Side-chain changes in a nanobody against a DUF6966 protein

The target was a DUF6966 domain-containing protein from Enterobacterales: MMWKIEKILEEISILLEQNLASDWAHHIDKLRYRMNIKPDEAIVDIKGLFGGMGSLNDLVLSRNGVPLKDENNKLNELRKELYVSIRHIIK

The starting binder was a nanobody (VHH) of 123 residues: EVQLVESGGGLVQPGGSLRLSCAASGFNFSRFALSWVRQAPGKGLEWVAVIVLDIDDTDYVDSVKGRFTISRDNAKKSLYLQMNSLRAEDTAVYYCARIEFGASHEDPAELVRGQGTLVTVSS

The predicted pose of the binder on its target:
């Protein structure tokens, strides 16, 4: 289970870094480490990705003010996979 | 190629201080969590301190809390360990280590590390 979440976060981080969202990629990489280094804090941090304003759910990948259709579709797919996967950890 | 080169070790009296440095190259330094691990004479590797990506995102083994401070300088691609109030039991070879994604700092055999620098605490 943890290895699946690690792979999803890795894909998210790469996508963010490639698409002008380096601050978010940095934040995701912190979570990738915290899952094994500070697991109690990581659960809270991962839940925060699905919060409201300013969370990963609000993020739209853009270039020169234009939303990136394919990249945002991939990000949406990865966010959904992450959400499903973390529900099993919370149980 | 990934390189981690430790320096700053030496002989110091109990209660003294020492600052270890680690120069890193061959990878994107700012994107990796880093650690200091040590190996006392005749013992296995022991985790000492970890720093994730931010300067205040740190943790320490209980025996060094309050005495040791891990820090990083991403611009210089360098990791540091400030060791204060040194004790004889701190005598060890100290290694700078890169933590791979998905690995735990508490399993030092899985870490990419340098060749080490010797710290001897003796009267």
């Amino acid at each position: 289970m943890m290895w699946k979440i690690e792979k999803i976060l890795e894909e998210i981080s790469i996508l963010l870094e490639q698409n002008l969202a380096s601050d978010w990629a940095h934040h995701i990489d912190k979570l990738r480490y915290r899952m094994n280094i500070k697991p109690d804090e990581a659960i809270v941090d991962i839940k925060g990705l699905f919060g409201g304003m300013g969370s990963l759910n609000d993020l739209v990948l853009s270039r020169n003010g234009v939303p990136l259709k394919d990249e945002n579709n991939k990000l949406n797919e990865l966010r959904k996979e992450l959400y499903v996967s973390i529900r099993h950890i919370i149980k | 190629e990934v390189q981690l080169v430790e320096s700053g070790g030496g002989l110091v009296q109990p209660g003294g201080s020492l600052r270890l440095s680690c120069a890193a190259s061959g990878f994107n330094f700012s994107r990796f969590a880093l650690s200091w691990v040590r190996q006392a004479p005749g013992k296995g590797l022991e985790w000492v301190a970890v720093i994730v990506l931010d300067i205040d995102d740190t943790d320490y083994v209980d025996s060094v809390k309050g005495r040791f401070t891990i820090s990083r300088d991403n611009a210089k691609k360098s990791l540091y360990l400030q060791m204060n109030s040194l004790r004889a039991e701190d005598t060890a070879v100290y290694y700078c280590a890169r933590i791979e994604f998905g690995a735990s700092h508490e399993d030092p055999a899985e870490l990419v590390r340098g060749q080490g620098t010797l710290v001897t605490v003796s009267s």

Residues are numbered sequentially along each chain, not by an antibody scheme. All structures and effects on binding came from computation rather than experiment.

The site was a mostly helical stretch of the target from His26 to Lys38, where Tyr33 and Ile37 offered nonpolar surface among charged neighbours. All three of the nanobody's binding loops met it. In CDR1, Ala33 lay against target Tyr33, and Arg31 reached target Ser13 and Asp29. In CDR2, Val50, Val52 and Leu53 covered the helix, while Asp54 and Asp57 paired with basic target residues. CDR3 contributed Ile99, Phe101, Gly102 and His105. Each candidate was built from the current lead, initially this starting design, and compared with it.

Candidate 1 carried F32I in CDR1 and ranked far lower, so the starting design stayed in place. Binder Phe32 had only grazed target Tyr33, yet with isoleucine the model could not place the nanobody reliably. So light a contact did not explain so large a loss.

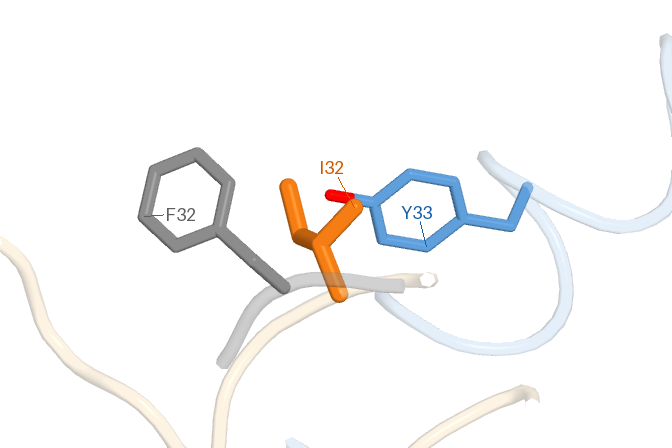
F32I is overlaid on the earlier pose near target Tyr33, with the old side chain gray, the new one orange and the target blue. Throughout, dashed lines are the polar contacts of just the one model drawn; the discussion ignores those that don't recur across predictions.

With F101L in CDR3, candidate 2, predicted affinity fell, and the change was dropped. Binder Phe101 had rested against target Asp29, Arg32 and Tyr33, whereas the leucine variant had no dependable placement. Leucine is also hydrophobic, but it probably could not cover this patch as a broad, flat ring did.

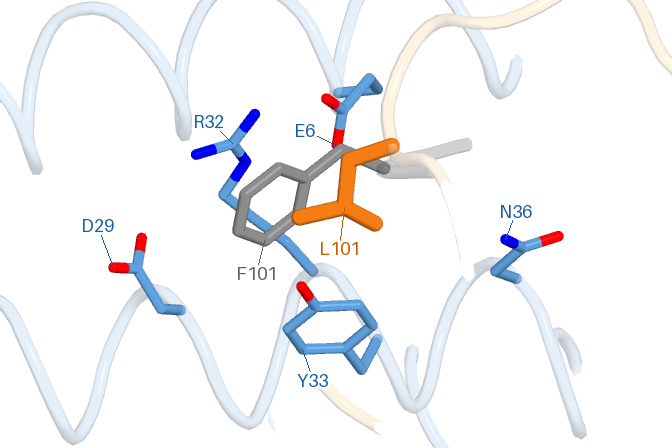
F101L is shown with target Glu6, Asp29, Arg32, Tyr33 and Asn36.

Candidate 3, A33G in CDR1, came out far behind in the prediction and was set aside. Binder Ala33 had nestled against target Tyr33 and hydrogen-bonded to it through the backbone. Glycine keeps those backbone groups but lacks the methyl and is more flexible, and either difference might explain why the complex became uncertain.

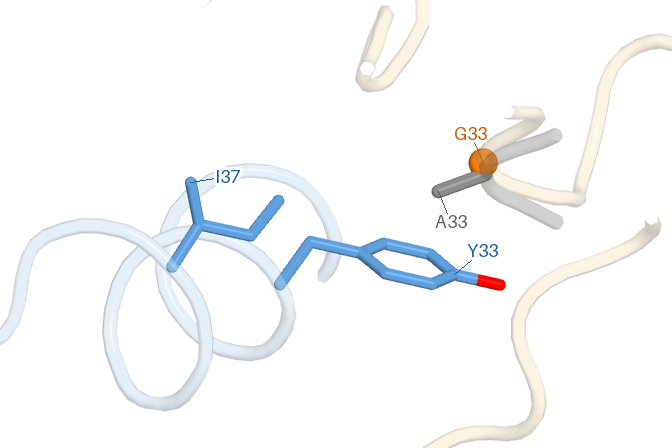
A33G is shown beside target Tyr33 and Ile37.

Candidate 4 introduced F101Y and ranked higher, becoming the current lead. Tyrosine kept the ring's contacts with target Asp29, Arg32 and Tyr33, and nearby binder Ser104 gained a hydrogen bond to the backbone of target Asn36. The added hydroxyl had no identified hydrogen-bond partner of its own. It may have suited the charged surroundings or helped CDR3 settle differently.

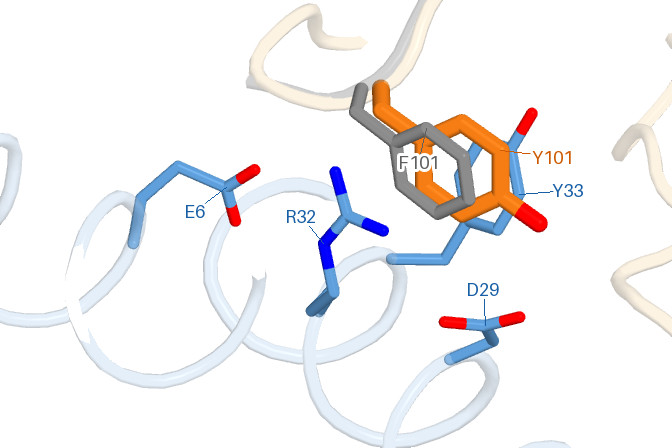
F101Y is shown among target Glu6, Asp29, Arg32 and Tyr33.

F32V made candidate 5 much less likely to bind, by the model, and was not kept. The phenylalanine's faint contact with target Tyr33 gave way to an unresolved binding position. Valine, like isoleucine, branches close to the backbone and may have fitted poorly into a space shaped around a ring.

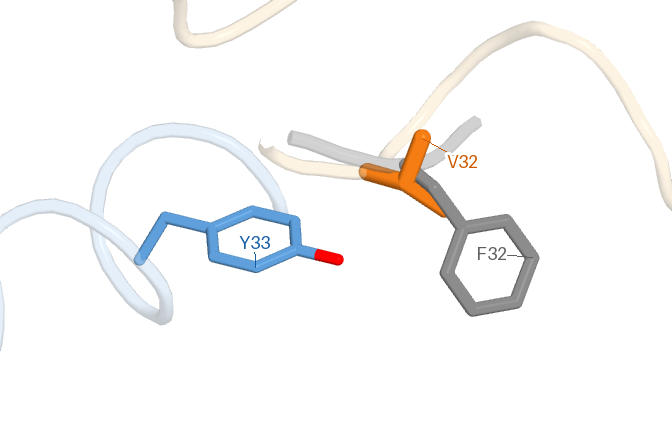
F32V is overlaid on the earlier pose beside target Tyr33.

Candidate 6, F32S, ranked far worse than the current lead. Small, polar serine replaced the ring that had brushed target Tyr33, and no reliable complex emerged. Because serine is unbranched, branching alone could not account for the losses here, and the missing aromatic bulk was a likelier common cause.

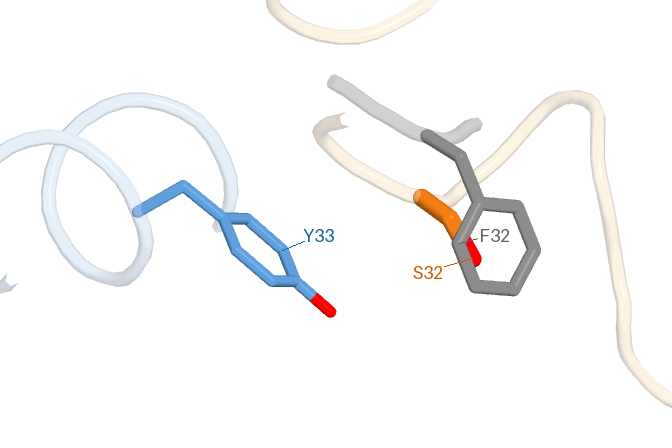
F32S is shown next to target Tyr33.

Predicted affinity fell sharply for candidate 7, G102N in CDR3. In the current lead, binder Gly102 made only light contact with target Glu6 and Asn36, and with asparagine the nanobody's placement was uncertain. Glycine fits tight spaces and unusual backbone angles, so a side chain may have crowded or reshaped the loop. Candidate 4 remained the current lead.

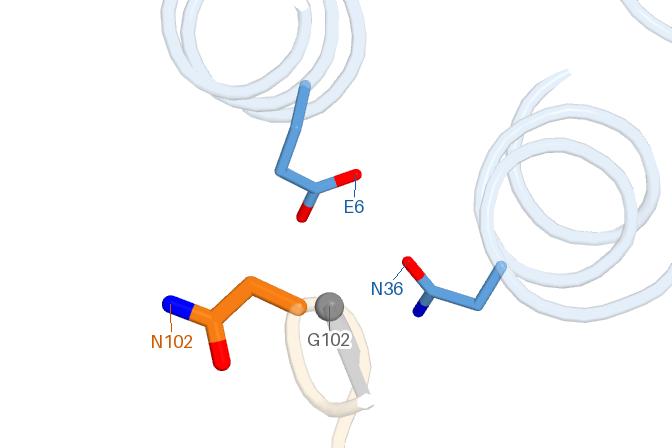
G102N is shown with target Glu6 and Asn36.

Candidate 8, V52I in CDR2, came out ahead in the prediction. Binder Val52 had lain against target Tyr33 and Ile37 in the current lead, and isoleucine kept both while also reaching Arg34. Its extra carbon probably filled spare room, since the stem of an arginine offers nonpolar surface despite its charged tip. The current lead now carried F101Y and V52I.

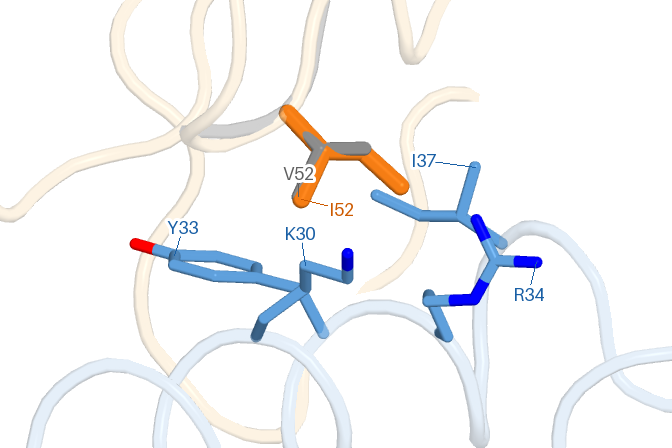
V52I is shown among target Lys30, Tyr33, Arg34 and Ile37.

Candidate 9 combined N28T and R31K in CDR1 with A103L in CDR3, and it ranked better. Binder residue 28 had no lasting target contact before or after. Arg31 by now formed a salt bridge with target Glu17, which lysine preserved with the same positive charge, and Leu103 skimmed target Asn36 as alanine had. These contacts did not explain the gain, and no single change could be credited. All three were carried forward in the new current lead.

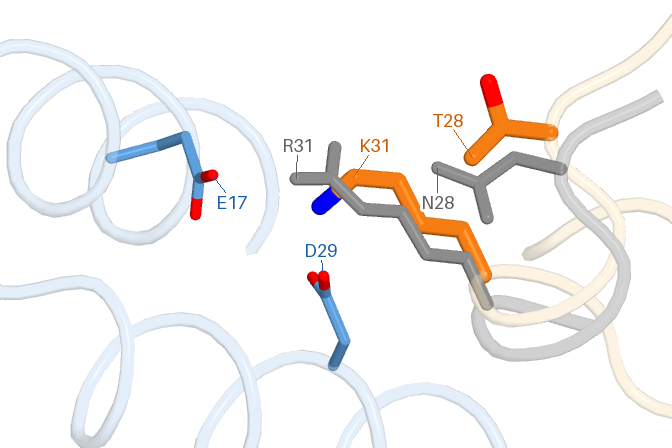
R31K and N28T are shown with target Glu17 and Asp29.

Y101L, S104N and H105V, all in CDR3, together put candidate 10 far behind in the prediction. Binder Tyr101 had covered the patch around target Arg32, Ser104 had touched and hydrogen-bonded to target Asn36, and His105 had leaned on target Ile37. The variant could not be placed with confidence and was dropped. Candidate 2 made the lost ring at 101 a plausible contributor, though the other changes could also have mattered.

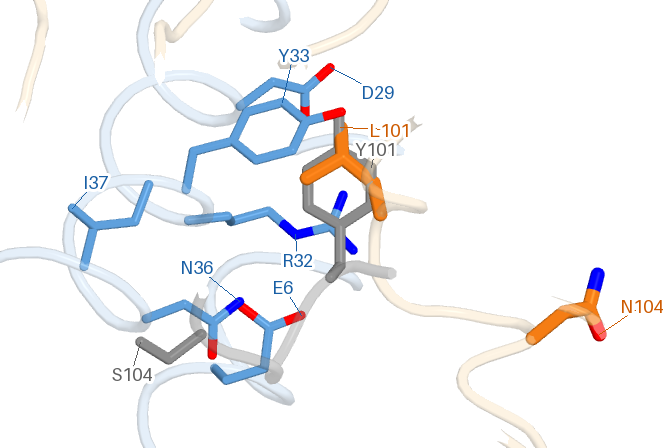
Y101L and S104N are shown with target Asp29, Arg32, Tyr33, Asn36 and Ile37.

Candidate 11 applied F32I to the current lead and ranked much lower. Binder Phe32 still made only glancing contact with target Tyr33, and isoleucine again left the complex unsettled. The gains made elsewhere had not made this replacement tolerable.

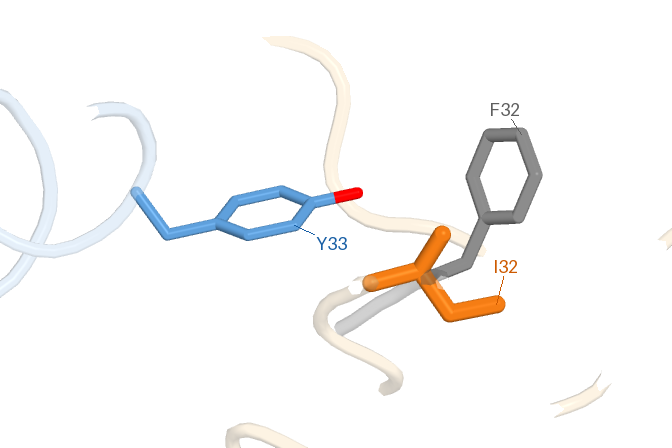
F32I is superimposed on the earlier pose near target Tyr33.

For candidate 12, F32T, predicted affinity fell steeply, so phenylalanine stayed. With small, polar threonine in place of the ring at the edge of target Tyr33, the model found no convincing arrangement. Polar and nonpolar replacements had now fared alike, suggesting that Phe32 supported the shape of CDR1 and perhaps positioned the neighbouring binder Ala33.

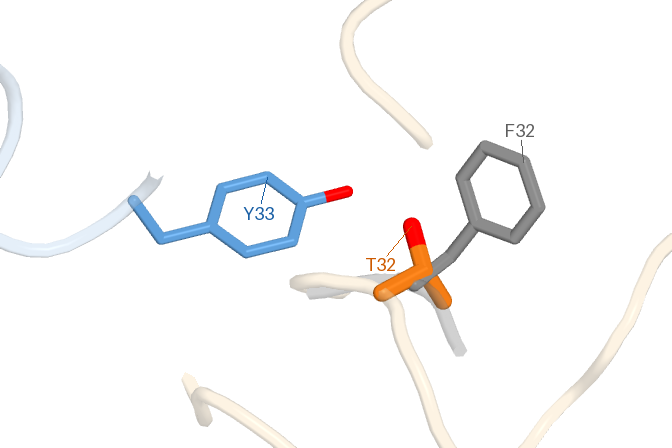
F32T is overlaid on the earlier pose next to target Tyr33.

Candidate 13, D57Y in CDR2, was far less likely to bind, by the model. Binder Asp57 had formed salt bridges with target Arg34 and Lys38, while the tyrosine variant had no well-defined position. Tyrosine is neutral and much larger, so lost charge, crowding or both could have been responsible. The change was discarded.

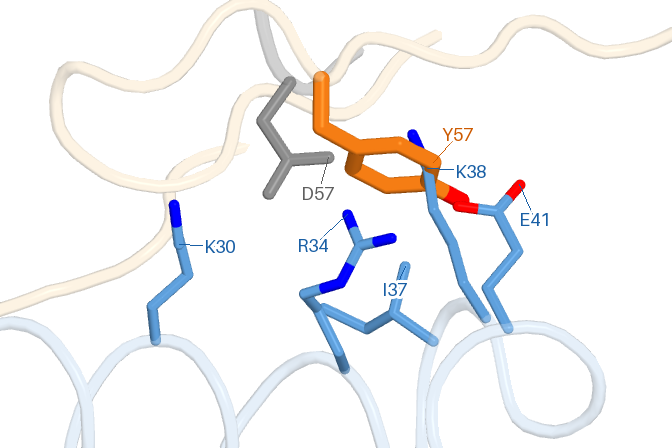
D57Y is overlaid on the earlier pose among target Lys30, Arg34, Ile37, Lys38 and Glu41.

Candidate 14 carried D57I and also ranked far worse, leaving the current lead unchanged. Isoleucine could not reproduce the salt bridges to target Arg34 and Lys38, and the modelled complex was again unreliable. Since it is smaller than tyrosine, the simplest inference from both was that this basic patch needed a negative partner.

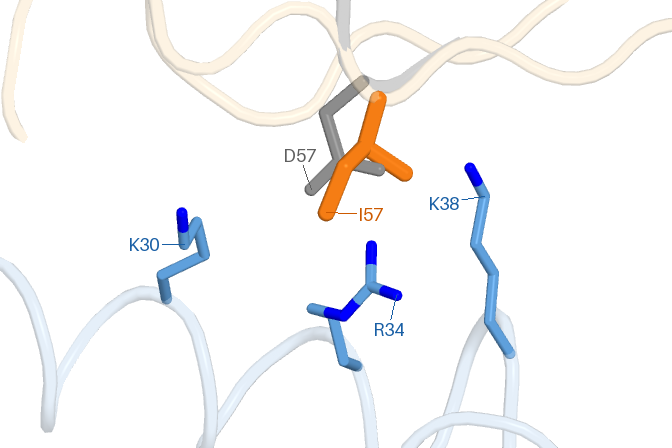
D57I is overlaid on the earlier pose with target Lys30, Arg34 and Lys38.

With D54P, Y101L and L103V, candidate 15 ranked far lower and was not kept. Binder Asp54 had hydrogen-bonded to target His26 and formed a salt bridge with Lys30. Proline can make neither side-chain interaction and also restricts the backbone. The ring at 101 disappeared at the same time, and the residue brushing target Asn36 shrank, so the loss of a clear binding position could not be assigned to one change.

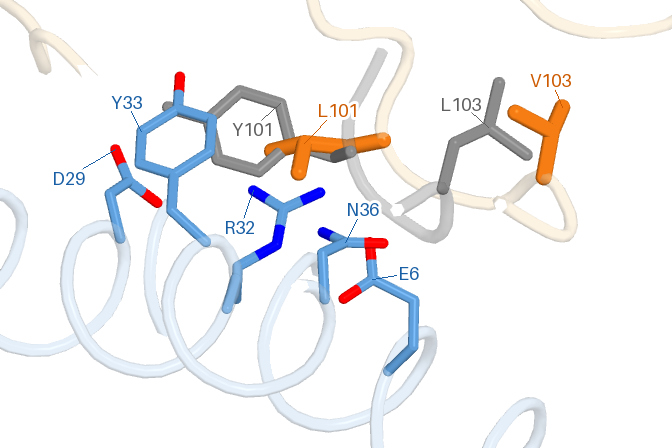
Y101L and L103V are shown with target Glu6, Asp29, Arg32, Tyr33 and Asn36.

Candidate 16 brought I52M, D54E and T58Y into CDR2, and predicted affinity fell a long way. Binder Ile52 had fitted against target Tyr33, Arg34 and Ile37, Asp54 had engaged target His26 and Lys30, and the Thr58 backbone had hydrogen-bonded to target Lys38. No trustworthy placement remained, although glutamate preserved the charge. Three larger side chains may have overfilled a close-fitting surface, but their effects were not separated. None was retained.

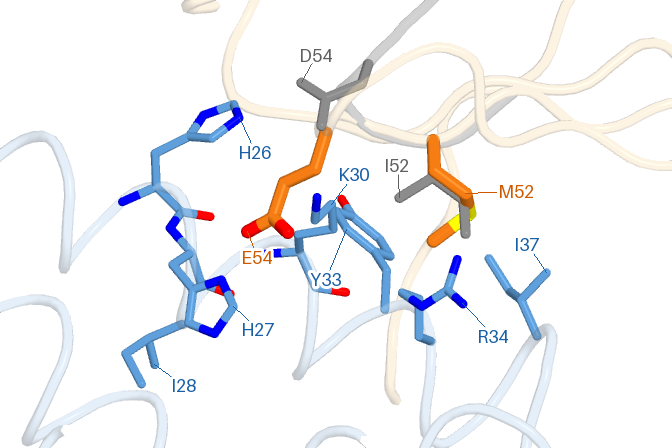
I52M and D54E are overlaid on the earlier pose near target His26, Lys30, Tyr33, Arg34 and Ile37.

Candidate 17, with D54A, Y101L and L103A, came out far behind the current lead in the prediction. It removed the acid facing target His26 and Lys30, replaced the ring beside target Arg32 and trimmed the side chain near target Asn36, leaving the interface uncertain. Its resemblance to candidate 15 suggested that proline was not needed for such a loss, since both lacked Asp54 and Tyr101.

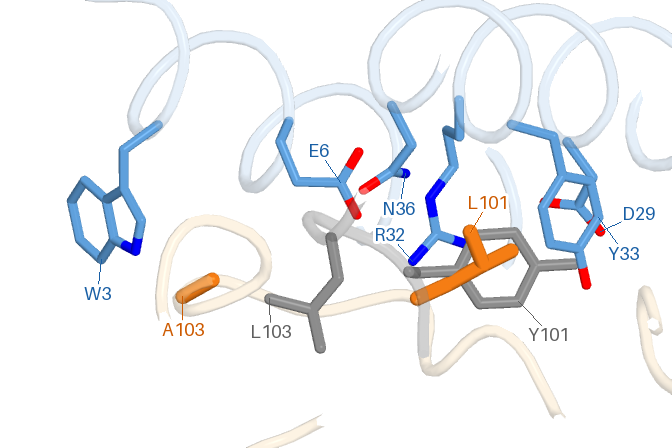
Y101L and L103A are shown with target Trp3, Glu6, Asp29, Arg32, Tyr33 and Asn36.

A33Y, D59A and Y101I made candidate 18 much less likely to bind, by the model. Binder Ala33 had sat directly against target Tyr33, Asp59 had lightly met target Lys38, and Tyr101 had lain across target Asp29, Arg32 and Tyr33. The variant's position was unresolved. Crowding at binder position 33 and the missing ring at 101 were both plausible causes, though neither was isolated.

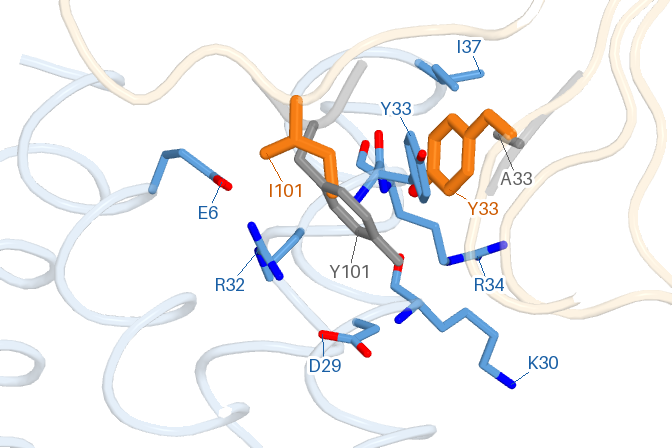
Y101I and A33Y are overlaid on the earlier pose near target Asp29, Arg32, Tyr33 and Ile37.

The best design overall was candidate 9, which ranked far higher than the start and had a confidently predicted interface. It carried N28T, R31K, V52I, F101Y and A103L: EVQLVESGGGLVQPGGSLRLSCAASGFTFSKFALSWVRQAPGKGLEWVAVIILDIDDTDYVDSVKGRFTISRDNAKKSLYLQMNSLRAEDTAVYYCARIEYGLSHEDPAELVRGQGTLVTVSS

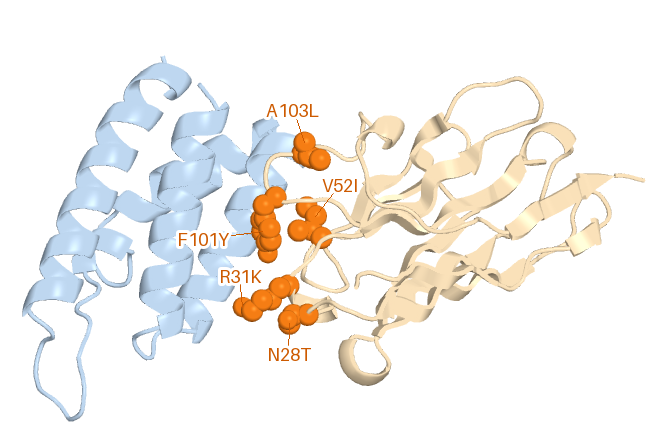
The whole final complex is shown with the target pale blue, the binder pale orange and the side chains that differ from the start as orange spheres.

Taken together, the predictions favored a binder that enclosed target Tyr33 and Ile37 with closely fitting side chains. Binder Ala33 and Ile99 met target Tyr33 through both packing and backbone hydrogen bonds, Leu53 lay along the helix, and Val50 and His105 covered target Ile37. Where single changes allowed a comparison, the model preferred alanine to glycine at binder position 33, isoleucine to valine at 52, and an aromatic ring at 101, with tyrosine ahead of phenylalanine and leucine behind it.

Around that centre, the favored design matched the target's polar groups. Binder Asp57, facing target Arg34 and Lys38, had the clearest support. Binder Asp54 met target His26 and Lys30, and Ser104 bonded to the backbone of target Asn36, although both were changed only in combinations. A positive side chain at binder position 31 paired with target Glu17.

The predictions also favored keeping binder Phe32 and Gly102, which had little contact with the target but probably maintained the shapes of their loops. By the model, the changes to avoid were smaller, nonaromatic side chains at binder positions 32 and 101, glycine at 33, bulky neutral residues at 57 and asparagine in place of the glycine at 102.